The target is a DUF4263 domain-containing protein from Flavobacteriales.

Target sequence: MNRKKEIEKRHLTKFVSNEKLKLLVYGIEDSETPDFIVNLGEKIVSIEHTRLINPDLKKVEQHKDKIIKNAQKRFENKYSEELYVLLTFNNIILESGKSAEEKYTDEVFKLIEEIYLFNKEYKFRINSRRQKSKVSKLINYFSIDNTWNFANWQHFGAYRVEKMNMGWFGEVISNKEKNIKRYPKGFDENWLLLVSDFGTKASTHCYDRIDFSNIKTEFDKIYLYSYMADEIEIII

Starting binder: MNYEAVRSLLKKHFKDLSDDDIYFIISIAEQLVKNFPKDKLTEKNKEKLADQLQDLAEVFGLPVPKSVTLAVVREMAR

A model of the two together, with the target as the first chain:
Amino acid sequence: MNRKKEIEKRHLTKFVSNEKLKLLVYGIEDSETPDFIVNLGEKIVSIEHTRLINPDLKKVEQHKDKIIKNAQKRFENKYSEELYVLLTFNNIILESGKSAEEKYTDEVFKLIEEIYLFNKEYKFRINSRRQKSKVSKLINYFSIDNTWNFANWQHFGAYRVEKMNMGWFGEVISNKEKNIKRYPKGFDENWLLLVSDFGTKASTHCYDRIDFSNIKTEFDKIYLYSYMADEIEIII
Amino acid sequence: MNYEAVRSLLKKHFKDLSDDDIYFIISIAEQLVKNFPKDKLTEKNKEKLADQLQDLAEVFGLPVPKSVTLAVVREMAR
Repeated sequence: MNRKKEIEKRHLTKFVSNEKLKLLVYGIEDSETPDFIVNLGEKIVSIEHTRLINPDLKKVEQHKDKIIKNAQKRFENKYSEELYVLLTFNNIILESGKSAEEKYTDEVFKLIEEIYLFNKEYKFRINSRRQKSKVSKLINYFSIDNTWNFANWQHFGAYRVEKMNMGWFGEVISNKEKNIKRYPKGFDENWLLLVSDFGTKASTHCYDRIDFSNIKTEFDKIYLYSYMADEIEIII
Repeated sequence: MNYEAVRSLLKKHFKDLSDDDIYFIISIAEQLVKNFPKDKLTEKNKEKLADQLQDLAEVFGLPVPKSVTLAVVREMAR
């Protein structure tokens, strides 16, 4: 699957174009080890790419995404109406497994179905705050809208940005360092590109006022790149 | 998308808005715009997204005016 590599290449292309770096890029070569080889004219560098994703939070977000998509599939199998649905879950610990997934899917589906059937004779926009509709222990907020003329169902994670865990951050760097020993050839420099994204809780971190000066690494450069903000923090 | 442009918009309208509040609003807005079908991102639909951003921000204790959420959505949709 090339989807992951396409995302990484989009990150890299935007990163090297950032005016803070003032890079003259003569070529970018895709690879597995390293992820990219970049010709800067005076030097050829390896770039290892990784996203700063908390794997436990990512699993929770993926589980919620699957619940919503399953409910959408069930609705669209039963009805032809195209709904735009936004949903946030309460801050509770969701059970894992197929049985739990089916239970949560059923609860989401039944809520959306009930509201749809009650309102379907007209164009409607209903949310849980403005219509005093009942929420549940599972569901914190919903918005259901049949006026968009296309279907889109998604959950939103409501969260505050956590301060970066430096132990975990160090593990991310250390794990990518192991790749350098497997490079098929030497490069003038070895860079690490760490990408954050504000679009999910798992990939959003607060690093304000963090002192990075104590990081010891085999990488010659480590950049922290906030992709959506197009902001670069030079770690090393 | 330009994080500093959005940050500046938010700071202009809310002088004492914390960095946490700014990141929170940006996080919601990115989720709304990032997952929205690009071929449907009309000005009419940007206004609907701004309504939704306003609703979501209010749910989490941050009442943001429609003019601000619309500006944020437009900046993120660039």

All structures and outcomes here come from a prediction model, not from measurement, and real binding may differ.

## Variant 1: positions 31, 34 and 55

The binder received Q to E at position 31, K to I at 34 and D to Y at 55. Q31 had lain against target F156 and hydrogen-bonded to the G157 backbone, D55 had bonded to target N127, and K34 had no regular partner. The calculation disfavored the combination. The binder could no longer be placed reliably, so the responsible mutation could not be identified.

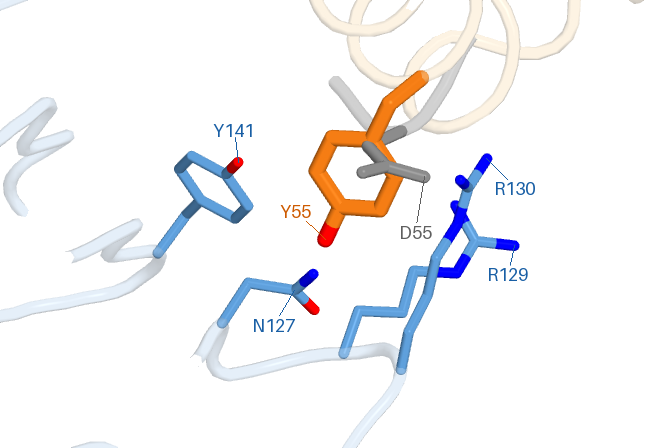
D to Y at 55 near target N127, R129, R130 and Y141, with the old side chain gray, the new one orange and target residues blue. Only one of the repeated predictions is pictured each time, with dashes for its possible hydrogen bonds; the text goes by what most predictions agree on, which may be fewer bonds.

## Variant 2: position 34

Next came K to E at position 34, a charge reversal at a helix 2 site without lasting target contact. It was predicted to strengthen binding and became the baseline. E34 found no partner either, but binder Q31 gained hydrogen bonds to target Q154 and the H155 backbone, and the binder's N35 backbone bonded to target N152. The benefit was probably indirect, through electrostatics or the seating of the helix.

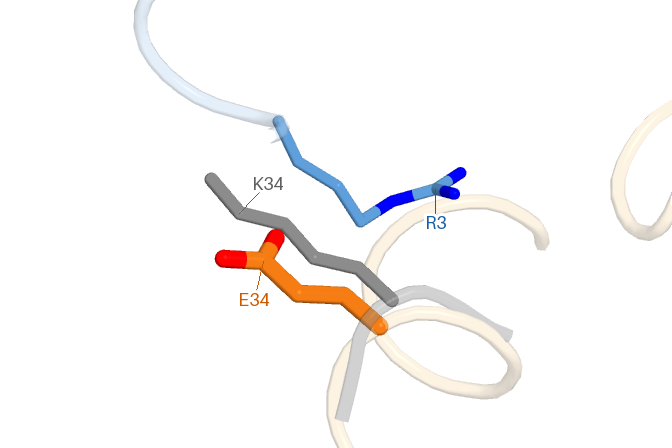
K to E at 34 with target R3, the old binder superimposed on the new pose.

## Variant 3: position 40

K to A at position 40 shortened a loop residue that had rested on target F150. The variant scored below the baseline. Alanine hardly reached the ring, and the hydrogen bonds just gained were lost or rearranged. A longer side chain probably helped seat this loop.

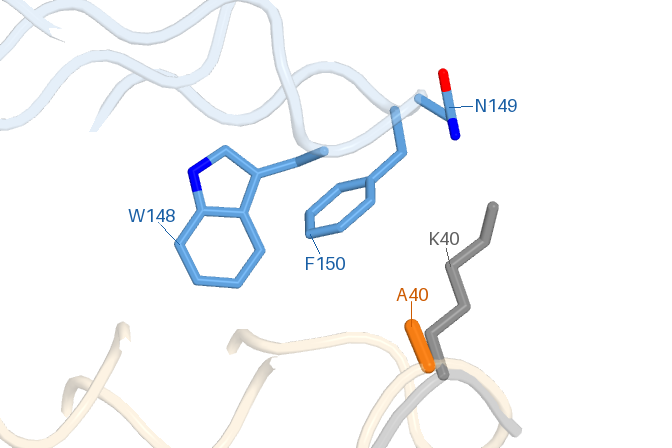
K to A at 40 beside target W148, N149 and F150.

## Variant 4: position 27

S to A at position 27 changed a helix 2 residue with no consistent target contact. The ranking was essentially unchanged, and serine stayed. Alanine did meet target F198, but so small a patch apparently added little.

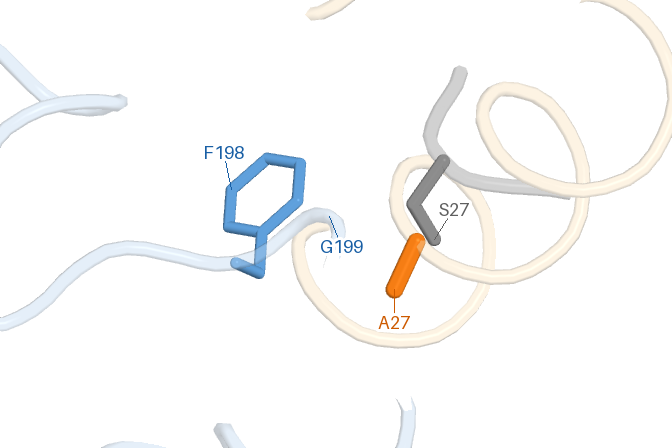
S to A at 27 near target F198 and G199.

## Variant 5: positions 20, 36 and 55

This variant combined D to H at position 20, F to T at 36 and D to N at 55. D20 had been free of the target, while F36 had nestled among target Y84, W148 and F150. In this baseline, D55 hydrogen-bonded to target N127 and Y141 and formed a salt bridge with R130.

The calculation favored the set, and all three were carried forward. H20 reached target Y159 and V161, T36 only grazed the aromatic cluster, and N55 lay against Y141 without the salt bridge. The histidine's new contacts may have outweighed these losses, but no variant isolated it.

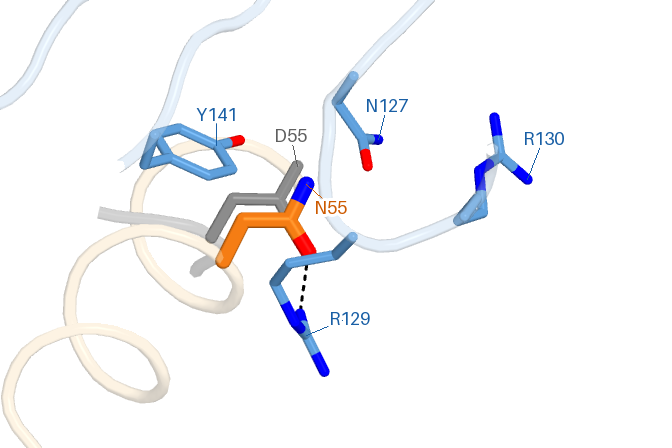
D to N at 55 among target N127, R129, R130 and Y141.

## Variant 6: positions 24 and 30

F to R at position 24 was paired with E to D at 30. F24 had leaned on target Y159, and E30 had just brushed target M228. The pair ranked level with the baseline and was not kept. R24 still lay along Y159 and added a hydrogen bond to its backbone, while D30 lost touch with the target. Arginine's long aliphatic stem may have stood in for the ring.

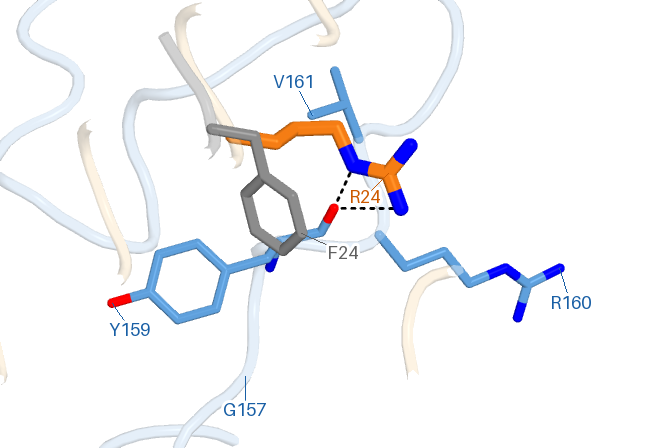
F to R at 24 near target G157, Y159, R160 and V161.

## Variant 7: positions 40, 48 and 49

The mutations were K to F at position 40, K to N at 48 and L to Q at 49. K40 had touched target F150, and both K48 and L49 had flanked target W148. K48 had also contacted target R125 and hydrogen-bonded to the side chain and backbone of T147.

Together they were predicted to weaken binding. The aromatic contacts persisted, but N48 bonded to R125 instead of T147. Losing lysine's reach, or putting a polar amide against the tryptophan at 49, could each explain the decline.

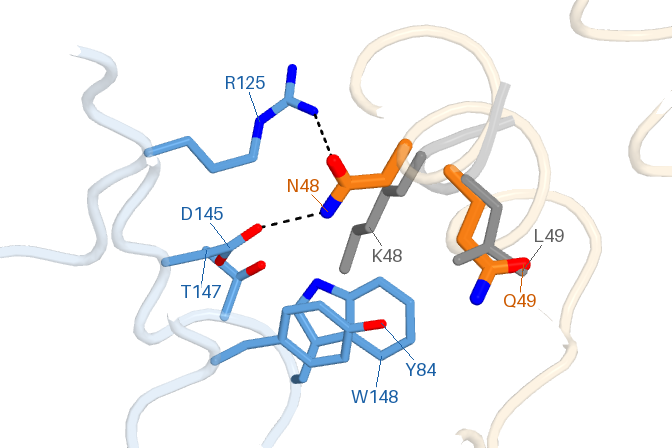
K to N at 48 and L to Q at 49 with target Y84, R125, D145, T147 and W148.

## Variant 8: positions 37, 45 and 52

P to W at position 37 came with N to F at 45 and Q to M at 52. P37 had sat on target F150 and N45 on W148, while Q52 had touched target L86 and hydrogen-bonded to Y84. This variant ranked far lower and had no dependable docking position. The large rings may have crowded the target's aromatic loop, though removing the proline or glutamine's polar group might also have mattered.

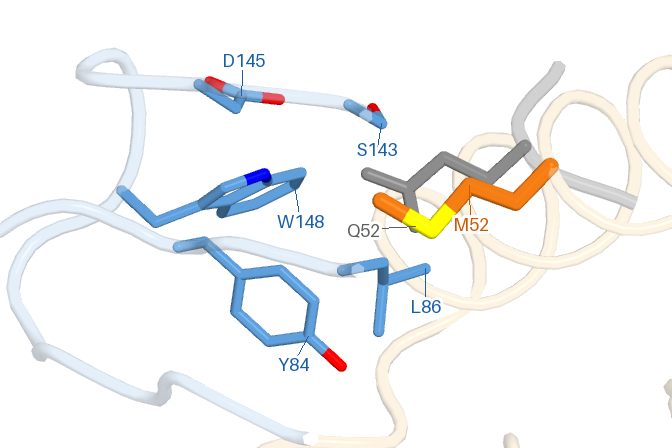
Q to M at 52 near target Y84, L86, S143, D145 and W148.

## Variant 9: positions 24 and 56

Here F to H at position 24 accompanied L to F at 56. F24 had contacted target Y159, and L56 had fitted against target Y141 and F156. Predicted binding was greatly diminished. H24 kept Y159 and bonded to its backbone, and F56 added target L86 to leucine's partners, so the contacts alone did not explain the drop. Since position 24 had tolerated arginine, excess bulk at 56 was the likelier cause.

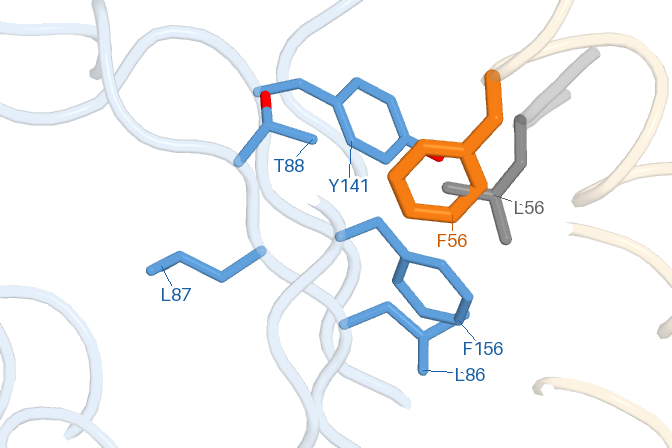
L to F at 56 among target L86, L87, T88, Y141 and F156.

## Variant 10: positions 28 and 32

I to S at position 28 and L to Y at 32 altered successive turns of helix 2. Both original residues had pressed against target F156, and L32 also against L86. The calculation strongly disfavored the pair and could not settle on a binding mode. Serine probably left the greasy patch poorly covered, and tyrosine may have been too large or polar for it.

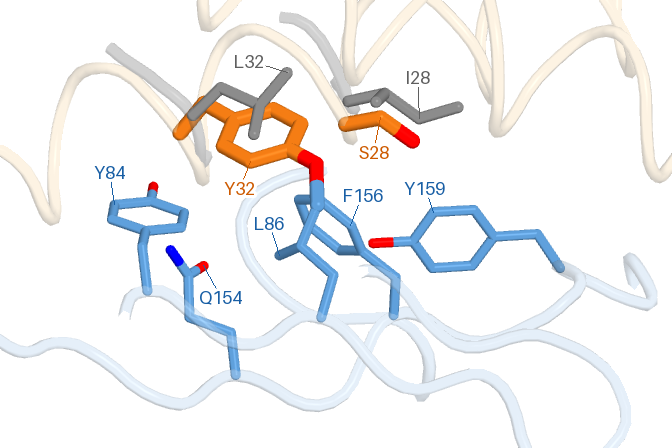
I to S at 28 and L to Y at 32 with target Y84, L86, Q154, F156 and Y159.

## Variant 11: position 40

K to Y at position 40 replaced the lysine lying on target F150. The score hardly moved, and the baseline stood. Tyrosine retained F150 and hydrogen-bonded to the target's N149 backbone. Considered alongside alanine, this suggested that reaching F150 mattered more than positive charge.

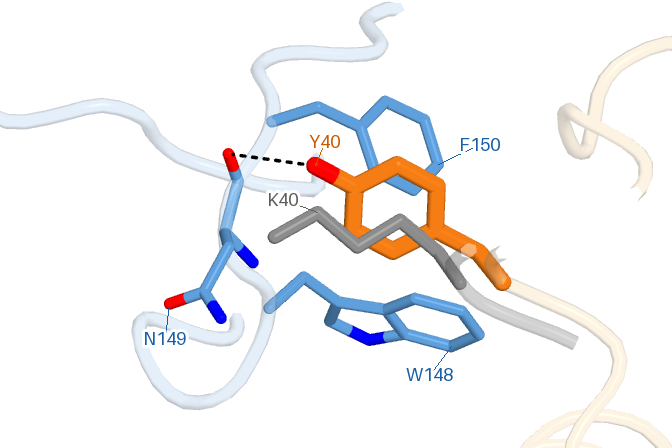
K to Y at 40 beside target W148, N149 and F150.

## Variant 12: positions 58 and 60

Helix 3 received E to N at position 58 and F to V at 60. E58 had formed a salt bridge with target R129, and F60 had covered target T88, G157 and A158. The result scored below the baseline. N58 touched R129 without the charge pairing, and V60 reached only A158. Either loss could have contributed, with valine probably too small to cover that surface.

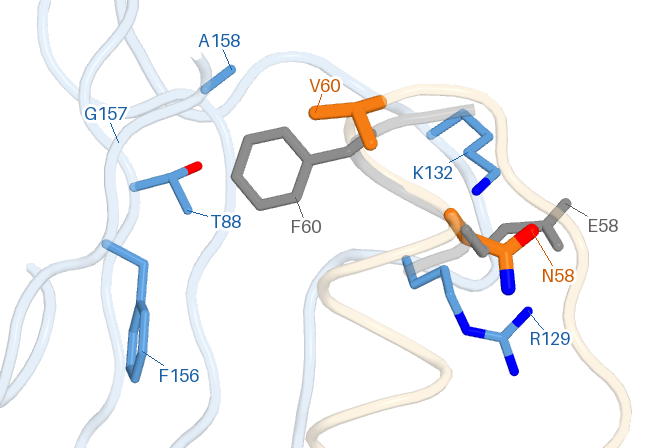
E to N at 58 and F to V at 60 with target T88, R129, K132, F156, G157 and A158.

## Variant 13: position 30

E to D at position 30 was now tried alone, shortening the residue that skimmed target M228. It made no appreciable difference to the ranking and was dropped. D30 had no stable partner, suggesting that the original contact was incidental.

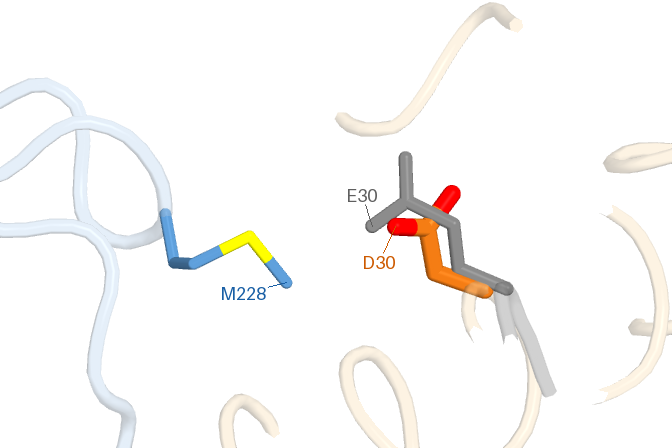
E to D at 30 near target M228.

## Variant 14: position 56

L to Q at position 56 changed the leucine set against target Y141 and F156. The mutation was predicted to weaken binding. Glutamine kept both contacts and gained a hydrogen bond to target T88, which probably failed to repay the cost of burying an amide. With the phenylalanine variant, this pointed to a site suited to a medium-sized hydrophobic residue.

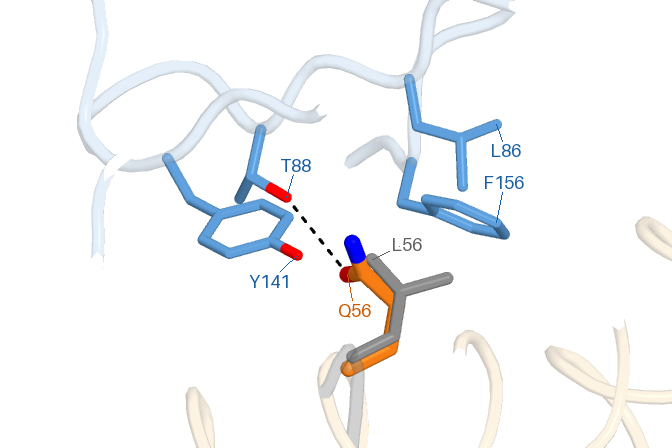
L to Q at 56 among target L86, T88, Y141 and F156.

## Variant 15: positions 28, 40 and 58

I to V at position 28 was combined with K to Q at 40 and E to L at 58. The originals had met target F156, F150 and R129 respectively, the last through a salt bridge. The variant scored about even with the baseline and was not adopted. Each replacement kept its partner, and V28 also touched target Y159. The salt bridge thus looked dispensable, which shifted suspicion in variant 12 toward the loss of F60.

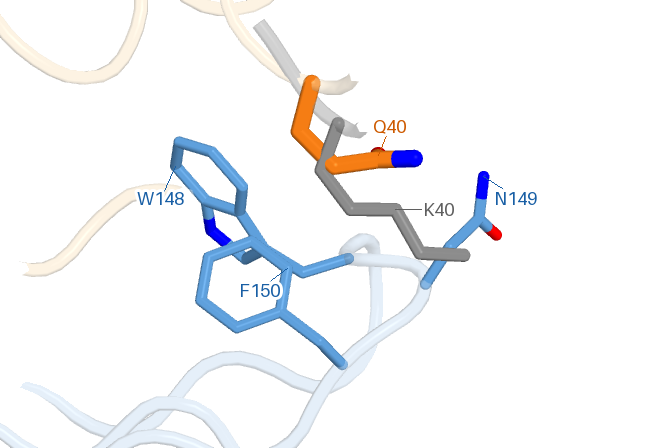
K to Q at 40 beside target W148, N149 and F150.

## Variant 16: positions 40 and 52

K to E at position 40 was paired with Q to D at 52. K40 had rested on target F150, while Q52 had touched target L86 and hydrogen-bonded to Y84. The pair was predicted to boost binding and became the baseline.

E40 spread across target W148, N149 and F150, hydrogen-bonding to N149. D52 gave up Y84 but kept L86 and formed a salt bridge with target R125, which also paired with binder D51. Both gains made chemical sense, though their separate effects were not tested.

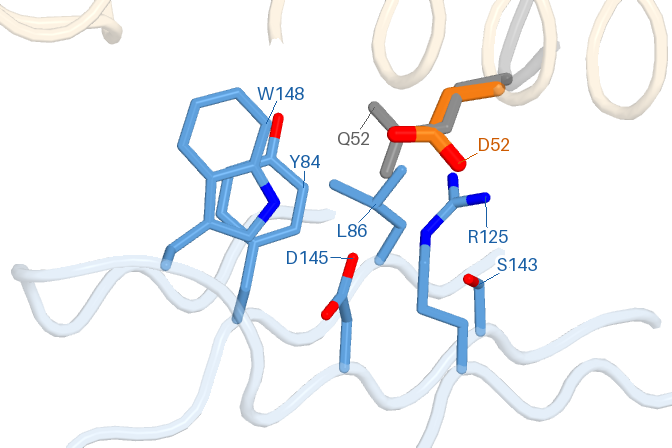
Q to D at 52 with target Y84, L86, R125, S143, D145 and W148.

## What the target wants

Variant 16 was the best design, carrying H20, E34, T36, E40, D52 and N55. It ranked far above the starting binder, with a confidently predicted interface.

Final binder: MNYEAVRSLLKKHFKDLSDHDIYFIISIAEQLVENTPKDELTEKNKEKLADDLQNLAEVFGLPVPKSVTLAVVREMAR

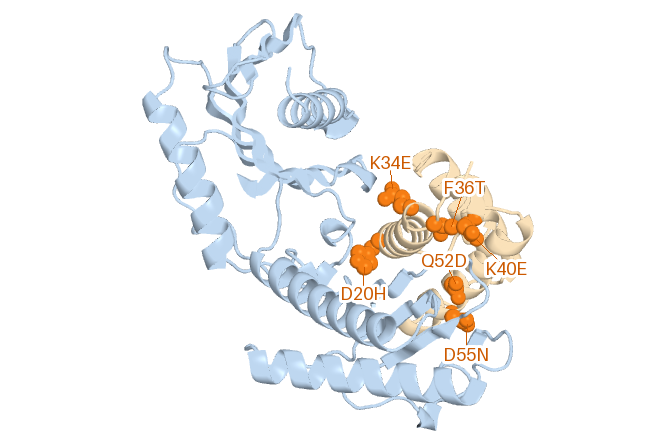
The final complex, with the target pale blue, the binder pale orange and side chains that differ from the start as orange spheres.

The predictions favored a hydrophobic center, with binder I28, L32, L56 and F60 over target L86, T88, Y141 and F156. Medium aliphatic side chains suited 28, 32 and 56, and a large ring appeared useful at 60. Around the target's T147 to F150 loop, the favored designs kept P37, N45, K48 and L49, plus a side chain at 40 long enough to reach F150.

At the polar rim, the best model had Q31 and N35 bonding to target Q154, and acidic D51 and D52 facing target R125. Glutamate was favored at 34 without a direct partner, while positions 27 and 30 seemed to matter little.

The calculations argued against alanine at 40 and glutamine at 56. From combined mutations, they also cautioned against aromatics at 32, 37, 45 or 56, serine at 28, valine at 60, and amides at 48 and 49. An extra hydrogen bond did not by itself improve predicted binding, especially where it cost a hydrophobic fit.